The target is the ribosomal silencing factor RsfS from Peptococcus.

Target sequence: MELELKSIVQTLEEHKGEDIKVLEIGALSSIGDYFVLATALNQTHAQALAHYVEADVVKAGGEKPLRIEGLREGDWILMDYGDIVVHIFTADQRAYYGLEKLWGDANEYNIAPWLELVEQKRS

Starting minibinder sequence: EKWTKEQLRRILGPFGELIYYRMIDKIAEAILEGESEEKIEKIKEEAEKEFKELVERMEKKVKEEQ

Structure prediction before any mutation:
Amino acid sequence: MELELKSIVQTLEEHKGEDIKVLEIGALSSIGDYFVLATALNQTHAQALAHYVEADVVKAGGEKPLRIEGLREGDWILMDYGDIVVHIFTADQRAYYGLEKLWGDANEYNIAPWLELVEQKRS
Amino acid sequence: EKWTKEQLRRILGPFGELIYYRMIDKIAEAILEGESEEKIEKIKEEAEKEFKELVERMEKKVKEEQ
Repeated sequence: MELELKSIVQTLEEHKGEDIKVLEIGALSSIGDYFVLATALNQTHAQALAHYVEADVVKAGGEKPLRIEGLREGDWILMDYGDIVVHIFTADQRAYYGLEKLWGDANEYNIAPWLELVEQKRS
Repeated sequence: EKWTKEQLRRILGPFGELIYYRMIDKIAEAILEGESEEKIEKIKEEAEKEFKELVERMEKKVKEEQ
């Protein structure tokens, strides 16, 4: 699970997903253990991020998502990995639905080390 | 019981579709494995519970903002 979560977060950062957050929801909901949130510049960028995540998770030894919802529209894409649910939004959709506020009582998983590794590789 | 697929999609967007399609997949698998109607009904009840938990979270958030 940590390897899949790391791969997802690092892929999103590498391809310029913004405001990446991981929420620990397993104690709060039956939907999953983690939400991964990222903002895309637009619908085309959101679609590209989803494709990169799918490819990179498989390369890291993970599985394909069970399903992807909203891919065609692209303004909110949901990738269902079972225990991990990935949310890629345009900024206005992220603000409108407010998932971070809905799960405001969830702990944030510390992803800073993973983001720092991506930054080092880019140099 | 009063929450439909259309209401899930309207309120929660792809989240509503996630709940719905997870339920459909579990029902399809149960049918293929020859599971009972009681098992299928339990799957539906679990999906309704997930939906209700999301709605309750939305309602709690509205109260906290007041």

None of these binders has been made or assayed, so every structure and every effect on binding is a computed prediction.

## Mutant 1: L32A

L32A leaves predicted binding essentially unchanged. Position 32 lies on the binder's first helix and makes no steady contact with the target as either leucine or alanine, so shortening it probably takes nothing from the interface. The starting sequence remains the best design so far.

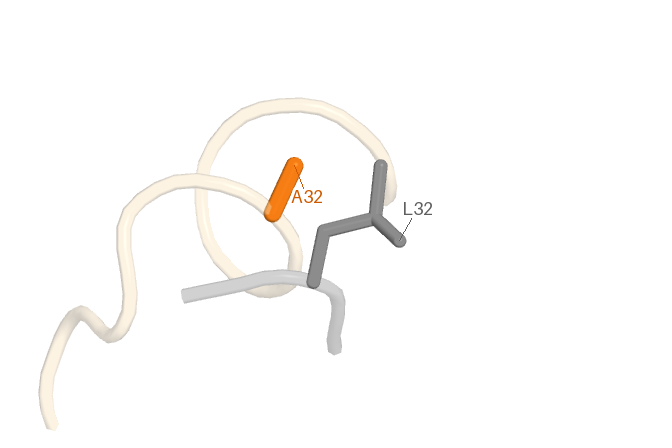
L32A, with no target residue near enough to draw; close-ups show the old side chain in gray, the new one in orange and target residues in blue. Throughout, dashed lines are the polar contacts of just the one model drawn; the text goes by what most predictions agree on, which may be fewer bonds.

## Mutant 2: R22Y

By the score, R22Y is level with the starting design. On the first helix, R22 forms a salt bridge with target D80 and hydrogen bonds to the backbone of I31 and G82, but it also sits near the target's positively charged R67. Tyrosine gives up this arrangement to hydrogen bond with target S30 and rest against S30 and I31. The two sets of interactions seem to be of similar worth, and R22 stays.

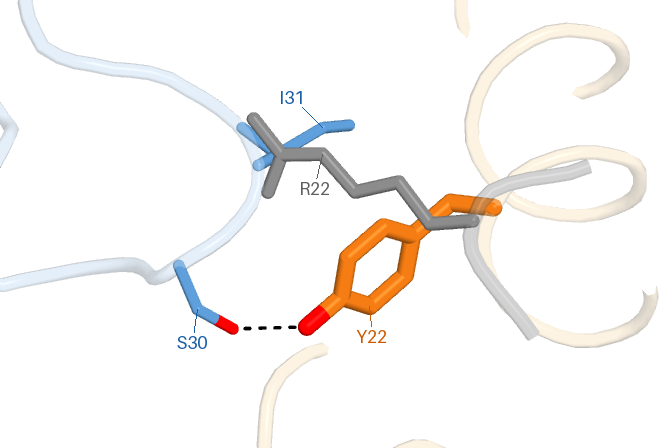
R22Y beside target S30 and I31, with the old binder laid onto the new pose.

## Mutant 3: K61G

K61G is predicted to have little effect on binding. The lysine, on the second helix, lies against target K101 and L102, whereas glycine only grazes L102. That packing appears to contribute little, and the mutation is not carried forward.

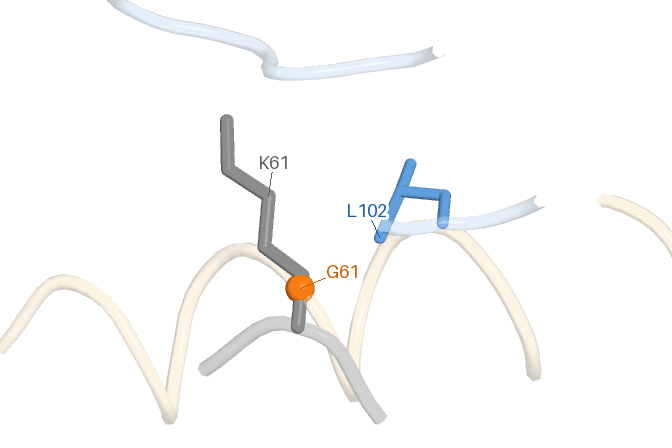
K61G near target L102, with the old binder laid onto the new pose.

## Mutant 4: R10D

R10D is predicted to boost binding. The arginine on the first helix has no lasting contact with the target, while aspartate hydrogen bonds to target Y96 and packs against Y96 and Y97. Binder W3 also comes in to hydrogen bond with the Y97 backbone and touch K101 and L102, although P14, E17 and L18 lose some packing. A short carboxylate is a good partner for a tyrosine hydroxyl, and it may help seat this end of the binder. This mutant becomes the best design so far.

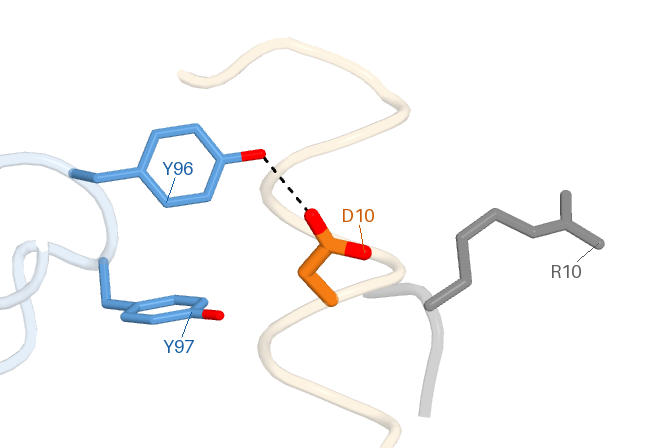
R10D with target Y96 and Y97.

## Mutant 5: R57E

With R57E, predicted binding is about the same as in the R10D design. On the second helix, R57 hydrogen bonds to the backbone of target L102, packs against L102 and W103, and forms a salt bridge with D105. Glutamate retains only the L102 packing. The pose shifts, with binder W3 losing its contacts and binder R9 finding a salt bridge to target E73, which may help offset the losses. R57 is kept.

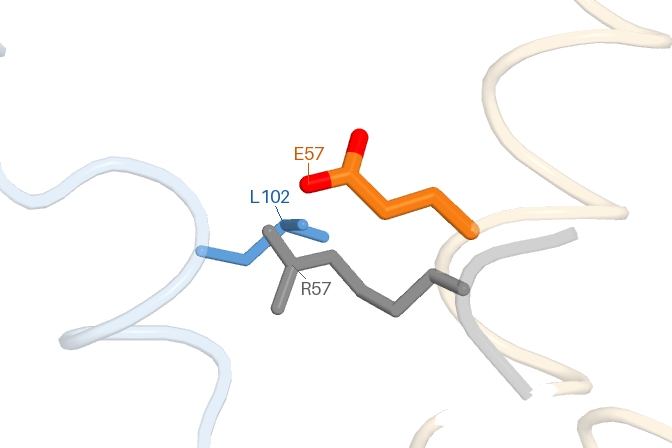
R57E near target L102, with the old binder laid onto the new pose.

## Mutant 6: Q7R+Y21F

Q7R+Y21F is predicted to bind more weakly than the best design so far. Both positions are on the first helix. Q7 packs against target Y96 and hydrogen bonds to its backbone, but arginine finds no steady partner, and binder W3 loses its hold as well. F21 preserves the tyrosine's packing on target R67 and adds E69. The contacts suggest that the harm lies around position 7, though neither mutation is tried alone. Both are dropped.

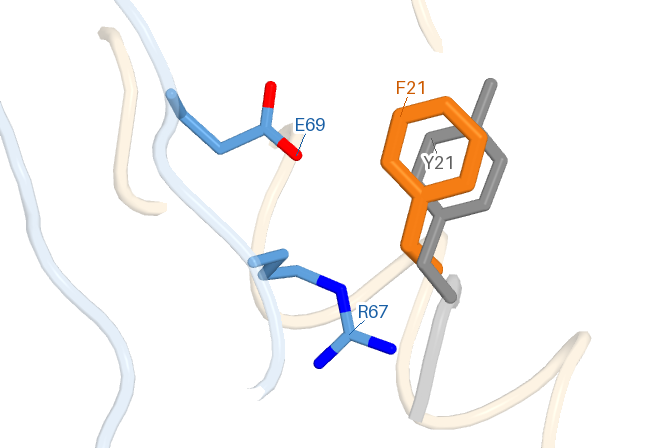
Y21F with target R67 and E69.

## Mutant 7: R57V

R57V is inferior by the score. Valine still packs against target L102 and W103, but it can supply neither the hydrogen bond to the L102 backbone nor the salt bridge with D105. Binder W3 again loses its contacts. Missing polar interactions may contribute, yet glutamate lost them too at no clear cost, so they cannot be the whole explanation unless its shifted pose compensated. The R10D design stands.

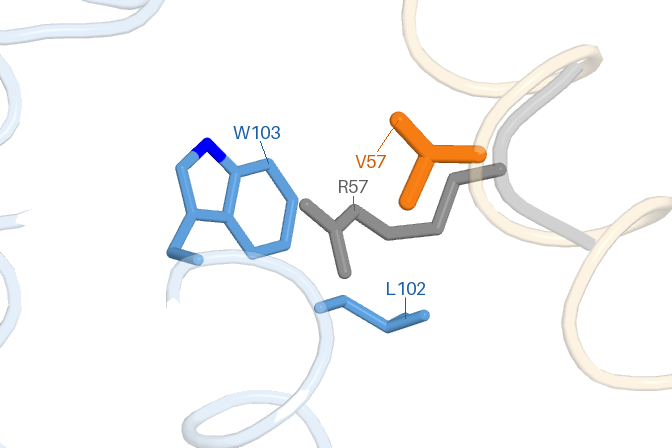
R57V with target L102 and W103, with the old binder laid onto the new pose.

## Mutant 8: P14M+K39R

P14M+K39R is predicted to bind far more tightly. In the R10D design, P14 on the first helix touches only target W76. Methionine spreads across E69, W76 and L78 on the target's strands, and binder I11 now packs against W76 and L99, although the D10 contacts with Y96 and the W3 hydrogen bond to Y97 disappear. A long, flexible, nonpolar side chain suits this largely hydrophobic patch, and removing proline may also steady the helix.

Position 39, on the second helix, has no steady target contact with either residue. P14M is therefore the likelier cause, but no mutant separates the two. Both mutations join R10D in the best design so far.

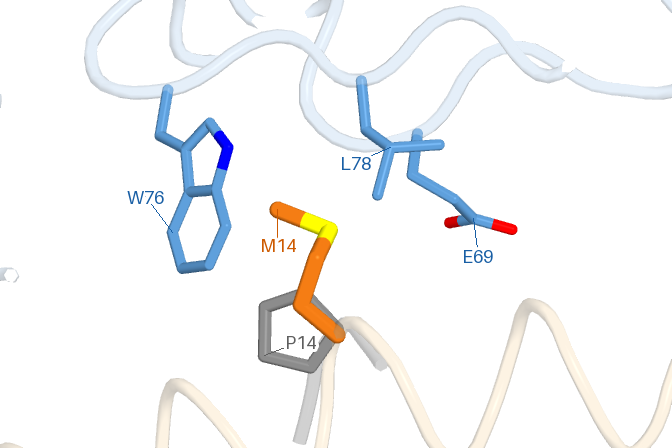
P14M with target E69, W76 and L78.

## Mutant 9: Q7S

Q7S is superior by the score. Glutamine hydrogen bonds to the backbone of target Y96, whereas with serine the binder's own backbone makes a hydrogen bond to Y96, and packing on that residue persists. Binder E1 now engages Y96 too, and W3 recovers its hydrogen bond to the Y97 backbone. The smaller side chain plausibly lets the binder's N-terminus settle closer, which also fits the lack of contact seen with arginine. Q7S is added to the best design so far.

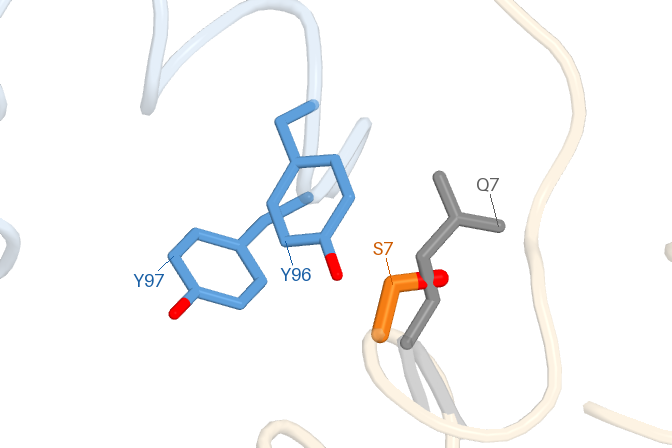
Q7S with target Y96 and Y97.

## Mutant 10: E50R

Predicted binding holds steady with E50R. The glutamate on the second helix only brushes target S30, while arginine packs against it and hydrogen bonds to its backbone. An added contact with this loop seems to be worth little, perhaps because fixing a long, flexible side chain has its own cost. E50 stays.

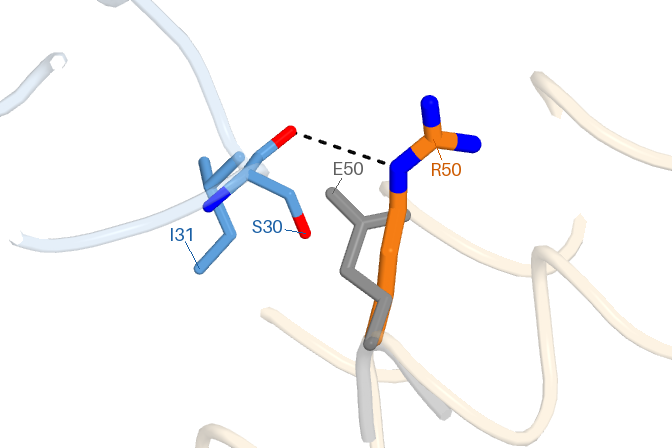
E50R with target S30 and I31.

## Mutant 11: K61P

K61P is predicted to diminish binding sharply. In the best design so far, K61 packs against target L102 and forms a salt bridge with D105, and proline does neither. Contacts also rearrange far away, with binder E1 leaving Y96 and binder L18 leaving L78. Since glycine was tolerated here in the starting design, the likelier problem is that proline, which lacks a backbone NH, disrupts the second helix. The mutation is discarded.

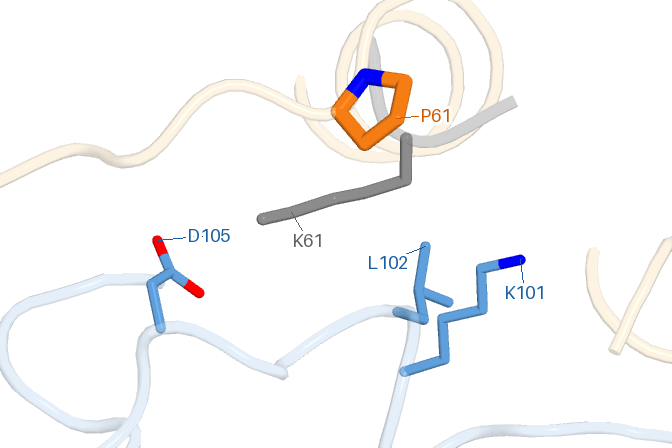
K61P with target K101, L102 and D105.

## Mutant 12: R57E

Made now in the design carrying Q7S+R10D+P14M+K39R, R57E is predicted to bind more weakly. Glutamate keeps none of the arginine's contacts with target L102, W103 and D105, and it puts a negative charge where a positive one paired with D105. The salt bridge from binder E65 to target K101 is also lost, as are the E1 contacts with Y96. The same mutation was neutral earlier, when the pose shifted, so its cost seems to depend on the rest of the binder. R57 is retained.

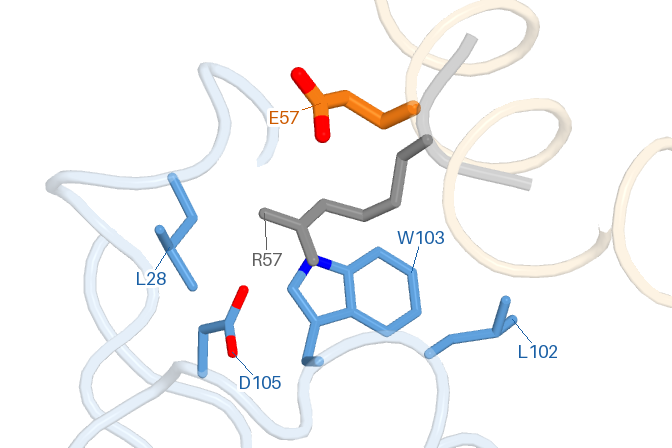
R57E with target L28, L102, W103 and D105.

## Mutant 13: M14Y

M14Y ties with the best design so far by the score. Tyrosine covers target E69, W76 and L78 as methionine does, and adds packing on G70 and a hydrogen bond to the W76 backbone. These extras bring no clear gain, suggesting that covering the patch is what matters and that either large side chain can do it. M14 stays.

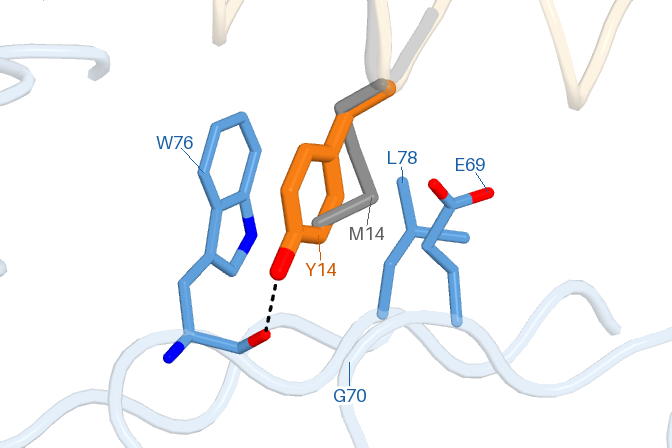
M14Y with target E69, G70, W76 and L78.

## Mutant 14: E17R

E17R makes no appreciable difference to predicted binding. Position 17 on the first helix faces two opposite charges on the target. Glutamate forms a salt bridge with R67 while sitting near the like-charged E69, and arginine instead pairs with E69 and packs against it. One ion pair apparently substitutes for the other, and E17 is kept.

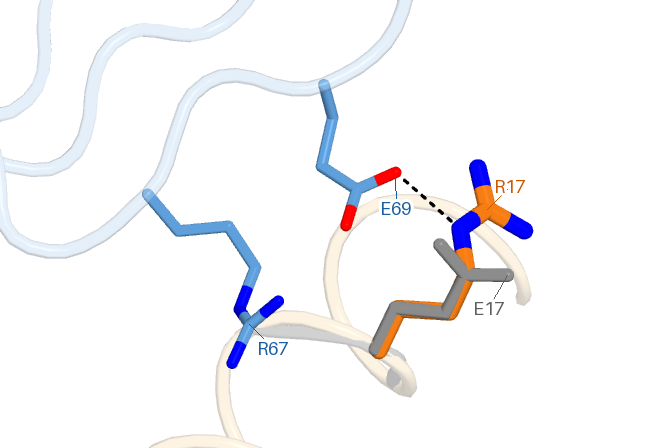
E17R with target R67 and E69.

## Mutant 15: E50L

E50L is predicted to bind about as tightly as the best design so far. Leucine packs against target S30 and I31, where glutamate makes only a glancing contact with S30, and binder E1 loses its packing on Y96. As with arginine, more contact with this loop yields no evident benefit, so the mutation is not adopted.

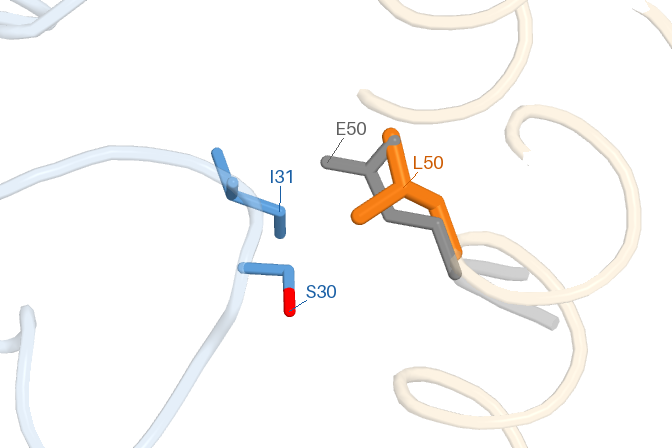
E50L with target S30 and I31.

## Mutant 16: K61V

The score does not clearly separate K61V from the best design so far. Valine preserves the packing on target L102 but gives up the salt bridge with D105. That bridge thus looks dispensable, which supports the idea that proline does its damage through the helix backbone. K61 stays.

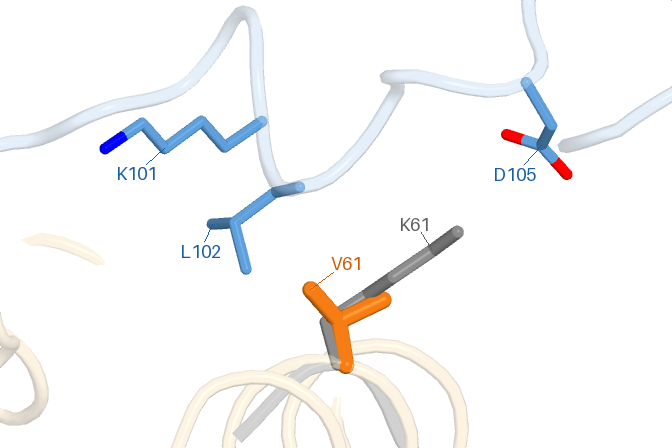
K61V with target K101, L102 and D105.

## Mutant 17: E1K

E1K neither boosts nor diminishes predicted binding to any clear degree. At the binder's N-terminus, E1 packs against target Y96, hydrogen bonds to its backbone and uses its own backbone to bond with K101. Lysine has no steady contact at all. Chain ends are often mobile, which may be why these interactions count for so little. The mutation is left out.

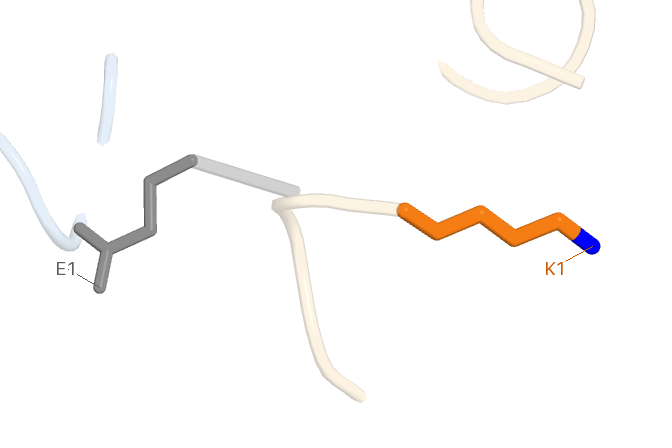
E1K, with the old binder laid onto the new pose and no target residue near enough to draw.

## The resulting design

The best design overall is mutant 9, which carries Q7S+R10D+P14M+K39R. It is predicted to bind far more tightly than the starting design, and its interface is modelled with confidence.

Final sequence: EKWTKESLRDILGMFGELIYYRMIDKIAEAILEGESEERIEKIKEEAEKEFKELVERMEKKVKEEQ

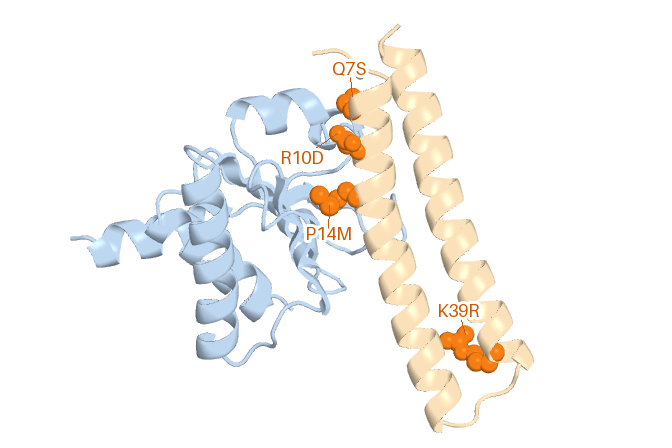
The final complex, with the target in pale blue, the binder in pale orange and side chains that differ from the start as orange spheres.

## What the target wants

The predictions favor a first helix that lays nonpolar side chains across the target's hydrophobic surface. Binder F15 sits among target I31, F35, W76, H87, L99 and W103, flanked by I11 on W76, Y97 and L99 and by L18 on L78, D80 and V85. None of these binder positions was mutated, so their importance is inferred from contacts. Position 14 does best with a large residue, methionine or tyrosine, spanning target E69, W76 and L78.

Next to target Y96 and Y97, short polar side chains are favored: serine at binder position 7 and aspartate at 10, which in the final design hydrogen bonds to Y97. On the second helix, arginine is the preferred choice at 57, where it reaches target L102, W103 and D105, while binder L54 and M58 pack against W103 and L102 respectively. Binder positions 1, 17, 22, 32 and 50 tolerate the substitutions tried without gaining from them, and 61 accepts glycine or valine.

The predictions argue against proline at binder position 61 and against valine or glutamate at 57, although the penalty for glutamate depends on the surrounding design. With less certainty, because each was assessed alongside another mutation, they also disfavor proline at 14 and arginine at 7.